Biochemist: A lone glutamine sits among the mostly hydrophobic side chains of this largely helical site. The target is a carboxymuconolactone decarboxylase family protein from Actinomycetes: MPPCAHSAAPDAGPGTPDRPITSTTISLVQLRAGQIVGSTYLAILHAGNLRTAGESEERIAAVATWRDAPYFTDAERAALALVEAVLRPGGAG

The starting binder is a nanobody: DVQLVESGGGLVQPGGSLRLSCAASESILNIILIAWYRQGPGEQRELVAVILIGGITKYADSVKGRFTISRDNAKNMVYLLMSNLRPEDTAVYYCNRNLSDPWGQGTQVTVSS

Predicted starting complex, target first:
Amino acid sequence: MPPCAHSAAPDAGPGTPDRPITSTTISLVQLRAGQIVGSTYLAILHAGNLRTAGESEERIAAVATWRDAPYFTDAERAALALVEAVLRPGGAG
Amino acid sequence: DVQLVESGGGLVQPGGSLRLSCAASESILNIILIAWYRQGPGEQRELVAVILIGGITKYADSVKGRFTISRDNAKNMVYLLMSNLRPEDTAVYYCNRNLSDPWGQGTQVTVSS
């Protein structure tokens, strides 16, 4: 068990679960939503926003198969999972 | 930390309409999705409608064509307009963010003649 390295000093240490959703995560979510609903317009728009923000083509392309890709943080994966659960019929999660 | 509070419930006759409100304590522009759930007497809570941050919506089959979810970013409000209400729509309605936040008190909707 790791010692609570943050108990020795006052800091914003580990117990900080909530972070504001980043603009990158919003664009990833919106790209994936566009893909699921079949909107070429939304998919192009949000892929472009990611590209303009400096995201790699590998990450952008991997959004469609995010479950199997190594390019996403746990927070990004959680956000993508929310979109899948809501928009996919039958949402067998 | 965003707080969500439901309101707008009441007693209505079959065929009637109500608009529920979900008031957020801060900007809803940072919330991936807001959803309305309902729980009838002795039933499990079920998802009714969802609105995503980009505006895409989804509805349970039981309410499609009768309920409309919408958002007003300037007022930090999400609404559920319920039309052509039926007795089986009787429930406590809850709004929730990201499908996993703690539940609020909800707002009671009762459809009865």
């Amino acid at each position: 068990m790791p010692p609570c390295a943050h108990s020795a000093a006052p800091d914003a240490g580990p117990g900080t679960p909530d972070r504001p959703i980043t603009s990158t995560t919003i664009s990833l979510v919106q790209l994936r939503a566009g893909q699921i609903v079949g909107s070429t317009y939304l998919a192009i728009l949000h892929a472009g926003n990611l590209r303009t923000a400096g995201e790699s083509e590998e990450r952008i392309a991997a959004v469609a198969t995010w479950r199997d890709a190594p390019y996403f943080t746990d927070a990004e994966r959680a956000a993508l999972a929310l979109v899948e659960a809501v928009l996919r019929p039958g949402g067998a999660g | 930390d965003v707080q969500l509070v439901e309101s707008g419930g009441g007693l209505v006759q079959p065929g009637g309409s109500l608009r529920l409100s979900c008031a957020a304590s801060e900007s809803i522009l940072n919330i991936i999705l807001i959803a309305w759930y309902r729980q009838g007497p002795g039933e499990q809570r079920e998802l009714v409608a969802v609105i995503l941050i980009g505006g895409i919506t989804k509805y349970a089959d039981s309410v499609k064509g009768r309920f409309t979810i919408s958002r007003d970013n300037a007022k930090n409000m999400v609404y559920l307009l319920m039309s052509n209400l039926r007795p089986e729509d009787t429930a406590v309605y809850y709004c929730n963010r990201n499908l996993s936040d703690p539940w609020g008190q909800g707002t009671q909707v009762t459809v009865s003649s």

Structural biologist: Every structure and shift in binding here is computed, not measured. Numbering is sequential along each chain, with no antibody scheme.

Biochemist: In the binder, CDR1 Leu29 grazes target Ile26, and CDR2 Ile53 packs against target Ile26 and Gln30. What do isoleucine in place of Leu29 and leucine in place of Ile53 do to binding?

Structural biologist: They weaken predicted binding sharply, leaving no reliable pose. Both edits only move a branch point, so shape probably matters, though either could be responsible.

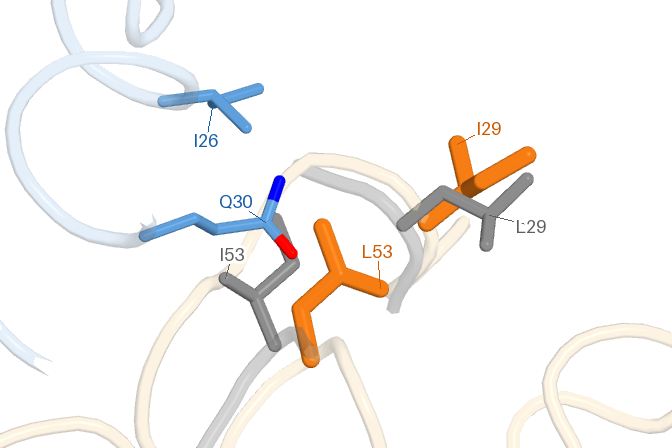
Ile29 and Leu53 overlaid on the earlier pose near target Ile26 and Gln30, with old side chains gray, new ones orange and target residues blue. The close-ups each come from a single predicted structure, whose polar contacts are dashed; the text goes by what most predictions agree on, which may be fewer bonds.

Biochemist: CDR2 Lys58 hydrogen-bonds to the backbone of target Val86 and Arg88 and rests on Leu87. Does arginine in its place weaken or strengthen binding?

Structural biologist: Neither; predicted binding is steady, and lysine stays. Arginine keeps the packing without the hydrogen bonds, suggesting that they contribute little.

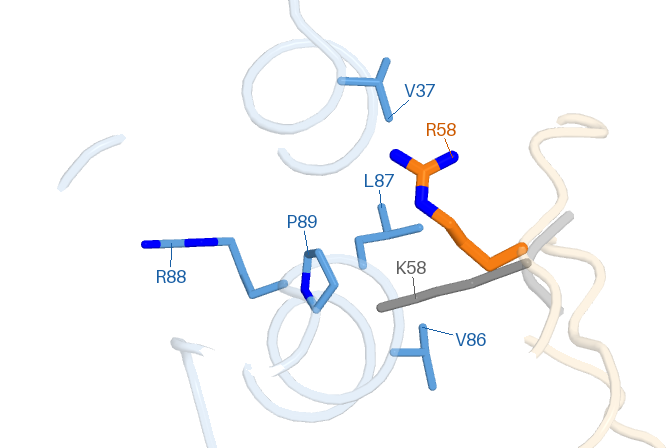
Arginine in place of Lys58, with target Val86, Leu87 and Arg88.

Biochemist: CDR3 Asn98 lies against target Leu82. Give a verdict on arginine in its place: tighter, looser or the same?

Structural biologist: Tighter, as modelled, and this becomes the baseline. Arginine still meets Leu82, but the pose shifts. Binder Leu33, Val50 and Leu52 gain target Val83, Leu87 and Val29 respectively, while binder Leu99 leaves Leu82 and Val86, and Lys58 loses its bond to Val86. The benefit may come from this reseating.

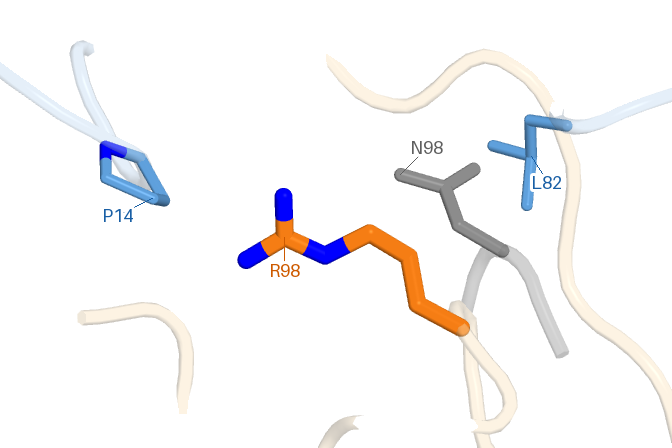
Arginine in place of Asn98 near target Pro14 and Leu82, with the old binder overlaid on the new pose.

Biochemist: CDR1 Ile32 nestles against target Ile21, Ala79 and Leu82. What does histidine in its place do?

Structural biologist: It greatly weakens predicted binding, and no dependable pose emerges. A polar ring probably suits that aliphatic patch poorly.

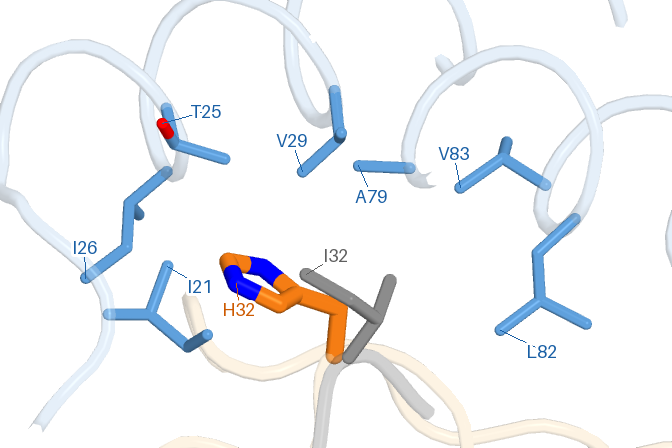
Histidine in place of Ile32, overlaid on the earlier pose near target Ile21, Ala79 and Leu82.

Biochemist: CDR2 Ile56 contacts target Gln30, Ala33 and Leu42. Does arginine in its place weaken or strengthen binding?

Structural biologist: It weakens binding severely in the prediction, and the pose is uncertain. A long, charged side chain may be hard to accommodate there.

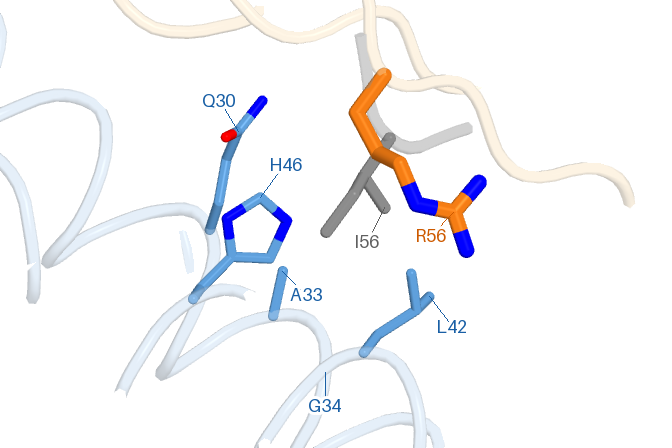
Arginine in place of Ile56, with target Gln30, Ala33 and Leu42.

Biochemist: CDR1 Asn30 skims the target loop from Pro17 to Ile21. With tyrosine in its place, is binding tighter, looser or the same?

Structural biologist: Much looser, by prediction. Tyrosine only brushes target Pro20, Ile21 and Ile26. The pose shifts, and binder Leu52 loses target Val29, Gln30 and Val83, although binder Ile32 gains Val29. The ring seems to disturb CDR2 packing while adding little.

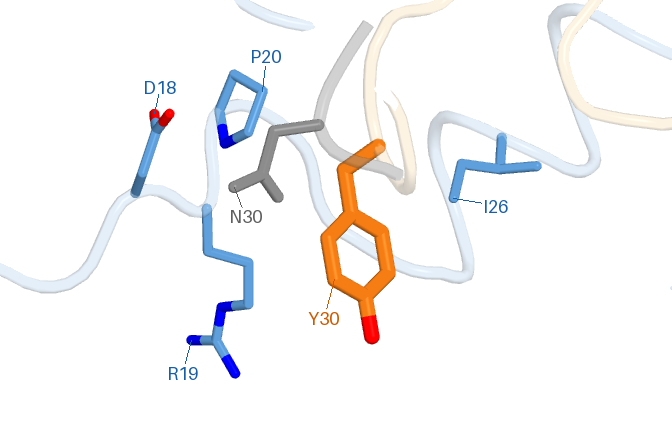
Tyrosine in place of Asn30 near target Pro20 and Ile26, with the old binder overlaid on the new pose.

Biochemist: In CDR2, Gly55 grazes target Gln30, while Ile56 meets Gln30, Ala33 and Leu42. What do asparagine in place of Gly55 and leucine in place of Ile56 do?

Structural biologist: They weaken modelled binding. Asparagine finds no lasting contact, and leucine trades target Gln30 for Val37. Binder Gly54 loses its backbone hydrogen bond to Gln30, and Leu52 leaves target Gln30 and Val83. Releasing the glutamine may be the cost, but neither edit is isolated.

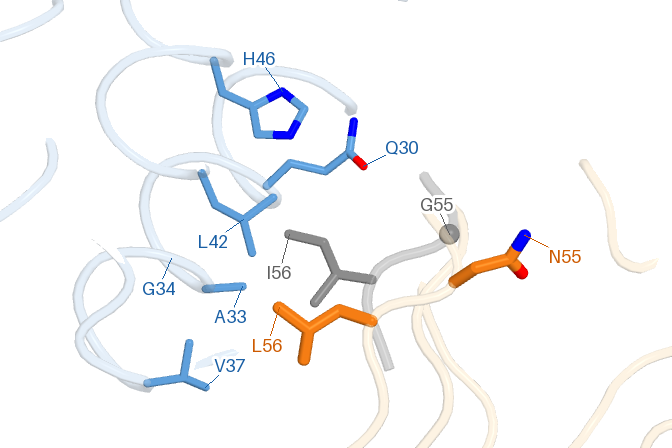
Binder Asn55 and Leu56, with target Gln30, Ala33, Val37 and Leu42.

Biochemist: Binder Leu29 now lightly touches target Pro20 and Ile21. Does tyrosine in its place weaken or strengthen binding?

Structural biologist: It weakens predicted binding greatly. Tyrosine has no stable target partner, and binder Leu52 loses target Val29 and Gln30. The effect may be indirect, through the shape of CDR1.

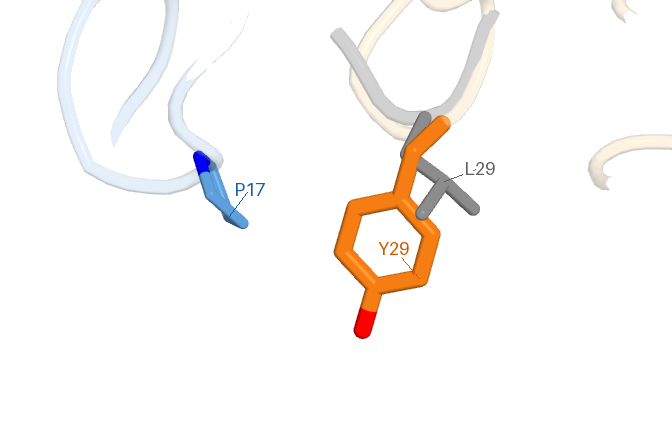
Tyrosine in place of Leu29 with target Pro17, the old binder overlaid on the new pose.

Biochemist: CDR1 Leu33 covers target Leu82, Val83 and Val86, and binder Arg98 also meets Leu82. Your verdict on alanine in place of Leu33 with threonine in place of Arg98?

Structural biologist: Far looser, as computed. Threonine keeps Leu82, but alanine scarcely reaches Val86. In the shifted pose, binder Val50 and Leu52 lose packing, while Ile32 gains target Val29. Losing leucine's bulk is a plausible cause, though threonine may contribute.

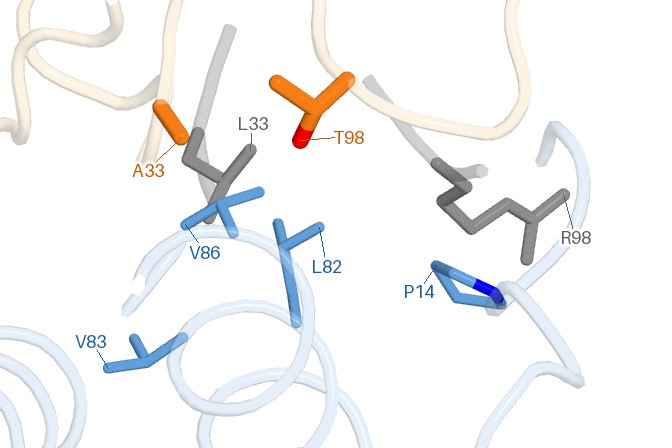
Binder Ala33 and Thr98, with target Leu82, Val83 and Val86.

Biochemist: Binder Lys58 now lies against target Val37 and Leu87, hydrogen-bonding to the latter's backbone. What does threonine in its place do?

Structural biologist: It strengthens predicted binding and joins Arg98 in the baseline. Threonine only brushes those two residues, and binder Leu52 loses target Val83, so the contacts don't explain the gain.

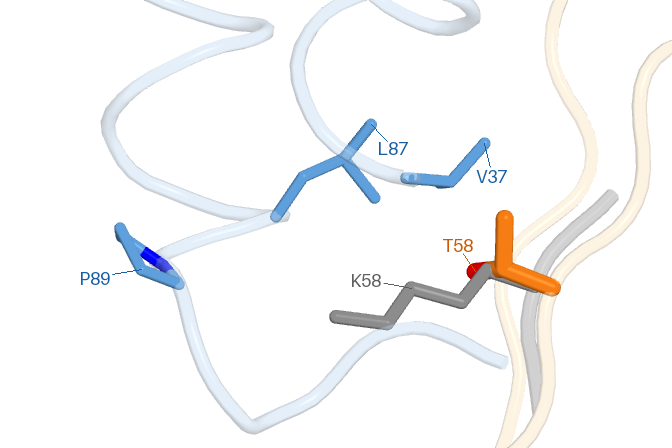
Threonine in place of Lys58, with target Val37 and Leu87.

Biochemist: Binder Arg98 rests on target Leu82. Does leucine in its place weaken or strengthen binding?

Structural biologist: It weakens expected binding drastically, with no trustworthy pose to show why. A hydrophobic neighbour apparently isn't enough to make leucine suitable.

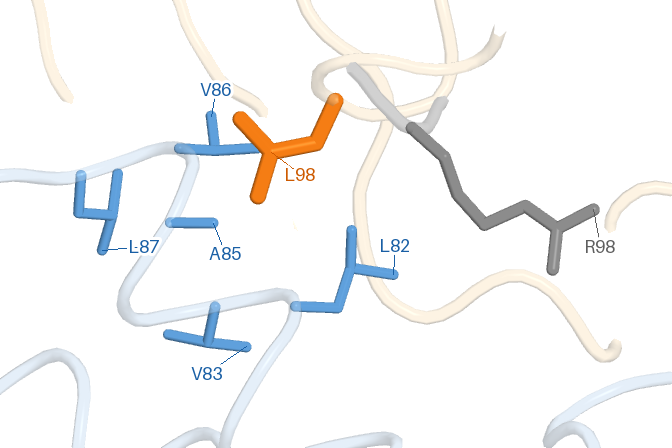
Leucine in place of Arg98, overlaid on the earlier pose near target Leu82 and Val86.

Biochemist: Binder Asn30 now contacts target Gly15, and Thr58 skims target Val37 and Leu87. Tighter, looser or the same with aspartate in place of Asn30 and lysine in place of Thr58?

Structural biologist: Much looser, in the prediction. Aspartate grazes target Arg19 and Ile21, while lysine regains its packing and backbone bond at Leu87. Undoing the favourable threonine edit probably costs something, and aspartate's charge may add to that.

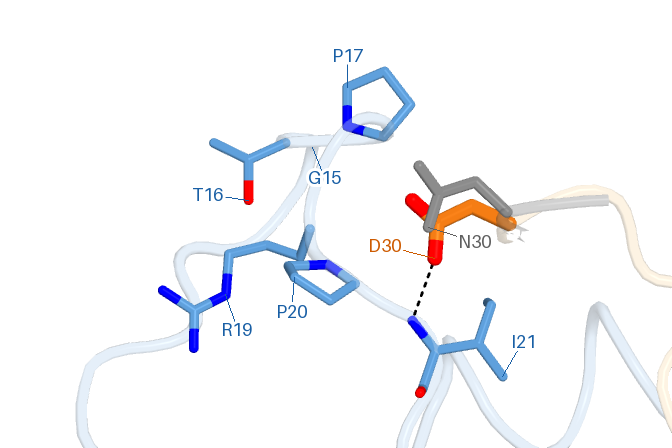
Aspartate in place of Asn30, with target Gly15, Arg19 and Ile21.

Biochemist: In CDR3, Arg98 meets target Leu82 and Leu99 meets target Ala85. What do glycine in place of Arg98 and arginine in place of Leu99 do?

Structural biologist: They strengthen predicted binding, and both enter the baseline. Glycine just brushes target Leu82 and Val86, arginine keeps Ala85, and binder Leu52 recovers target Val83. A more flexible loop may let the binder settle better, but the credit belongs to the pair.

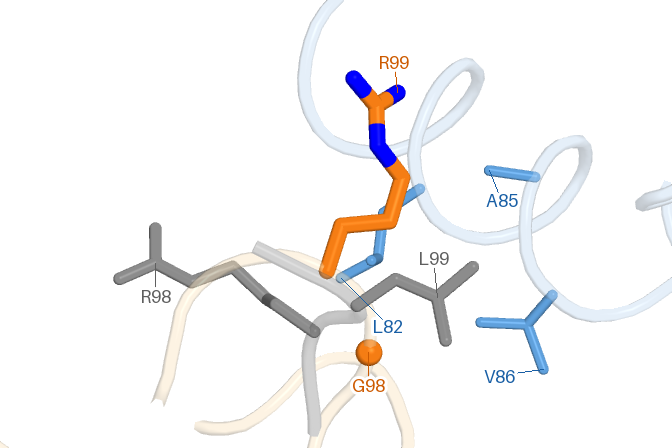
Binder Gly98 and Arg99, with target Leu82, Ala85 and Val86.

Biochemist: CDR1 Ala35 grazes target Val86, and CDR2 Leu52 sits on target Val83. Do threonine in place of Ala35 and isoleucine in place of Leu52 weaken or strengthen binding?

Structural biologist: They weaken modelled binding sharply. Threonine still grazes Val86, while isoleucine switches to target Leu87. Binder Ile32 gains target Val29, but Gly54 loses its bond to target Gln30 and Arg99 leaves target Ala85. Branching nearer the backbone, at either position, may distort the fit.

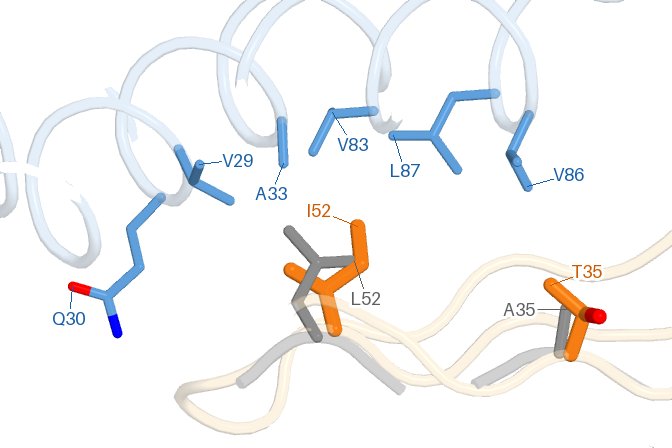
Binder Thr35 and Ile52, with target Val83, Val86 and Leu87.

Biochemist: Binder Ile53 packs against target Ile21 and Ile26, and Arg99 against target Ala85. Your verdict on phenylalanine in place of Ile53 with leucine in place of Arg99?

Structural biologist: Far looser, by prediction, and without a convincing pose. Earlier baselines tolerate Leu99, so crowding by the ring is the likelier cause, though this variant doesn't separate them.

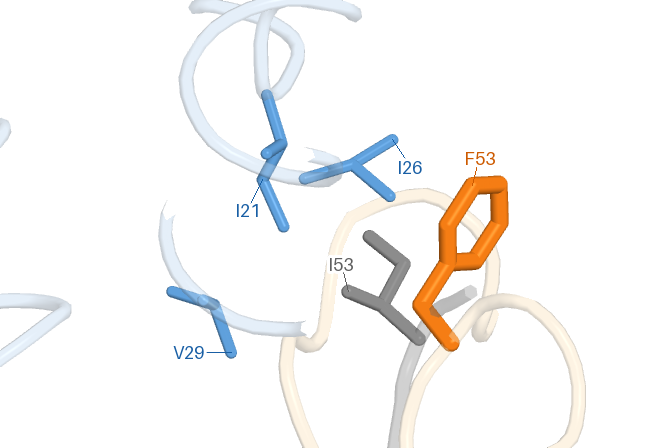
Phenylalanine in place of Ile53, with target Ile21, Ile26 and Val29.

Biochemist: Binder Leu52 contacts target Val83, while Thr58 skims target Val37 and Leu87. What do lysine in place of Leu52 and serine in place of Thr58 do?

Structural biologist: They greatly weaken predicted binding, leaving the pose unresolved. Burying lysine's charge is probably costly, though serine could share the blame.

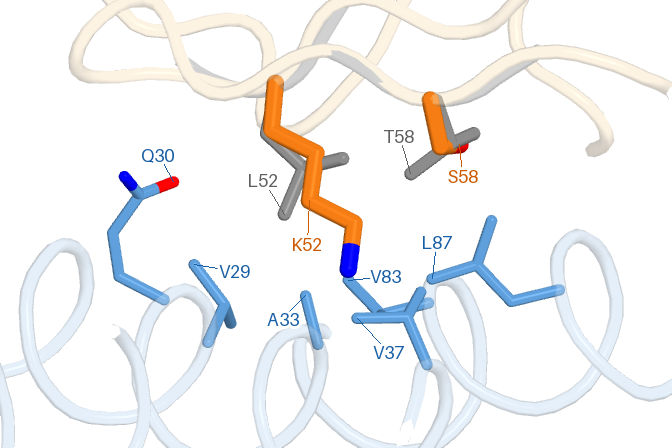
Binder Lys52 and Ser58, overlaid on the earlier pose near target Val37, Val83 and Leu87.

Biochemist: Binder Ile56 still meets target Gln30, Ala33 and Leu42. Does serine in its place weaken or strengthen binding?

Structural biologist: Neither; computed binding holds, and isoleucine stays. Serine packs against Gln30 and hydrogen-bonds to it and to target His46, adding a backbone bond to Gln30. Packing elsewhere is reshuffled. The polar bonds plausibly offset the lost hydrophobic contact.

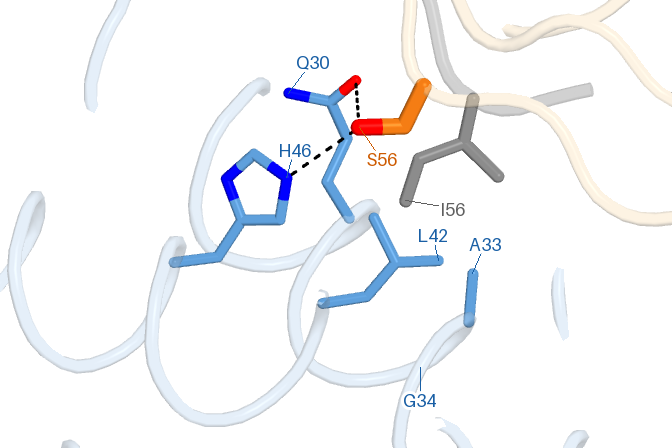
Serine in place of Ile56, with target Gln30 and His46.

Biochemist: And tyrosine in place of Ile56, starting from those same three contacts: tighter, looser or the same?

Structural biologist: Looser, as predicted. Tyrosine lies on target Ala33, Val37 and Leu42. Binder Leu52 trades target Val83 for Gln30, and Gly54 loses its hydrogen bond, suggesting that the ring displaces the CDR2 backbone.

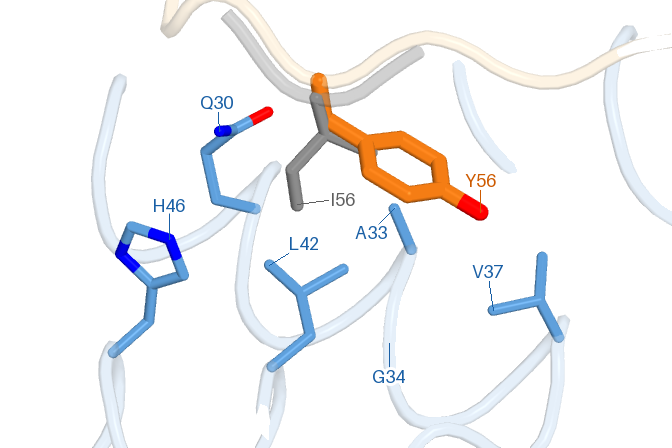
Tyrosine in place of Ile56, with target Gln30, Ala33, Val37 and Leu42.

Biochemist: Which design comes out best overall?

Structural biologist: The one carrying Thr58, Gly98 and Arg99, which has a confidently modelled interface and is predicted to bind far better than the start: DVQLVESGGGLVQPGGSLRLSCAASESILNIILIAWYRQGPGEQRELVAVILIGGITTYADSVKGRFTISRDNAKNMVYLLMSNLRPEDTAVYYCNRGRSDPWGQGTQVTVSS

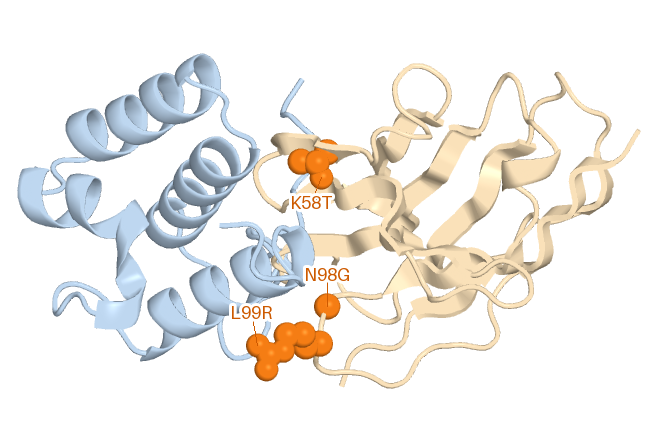
The whole final complex, target pale blue and binder pale orange, with side chains that differ from the start as orange spheres.

Biochemist: So what does this target want from a binder?

Structural biologist: The predictions favour closely fitted aliphatic side chains in CDR1 and CDR2. Binder Ile32 and Ile53 cover the patch formed by target Ile21, Ile26, Ala79 and Leu82. Binder Leu33, Val50, Leu52 and framework Leu47 line the target helix from Leu82 to Leu87.

The polar anchor is the target's Gln30, bonded to the backbone of binder Gly54. Nearby, binder position 56 accepts isoleucine for packing or serine for hydrogen bonding. At the edges, the predictions prefer threonine to lysine at binder position 58, and favour glycine at 98 paired with arginine at 99.

On the binder, they argue against tyrosine at 29, 30 or 56, histidine at 32, arginine at 56 and leucine at 98. Paired edits also counsel caution about shrinking Leu33 or altering Leu52 and Ile53, even by swapping leucine and isoleucine.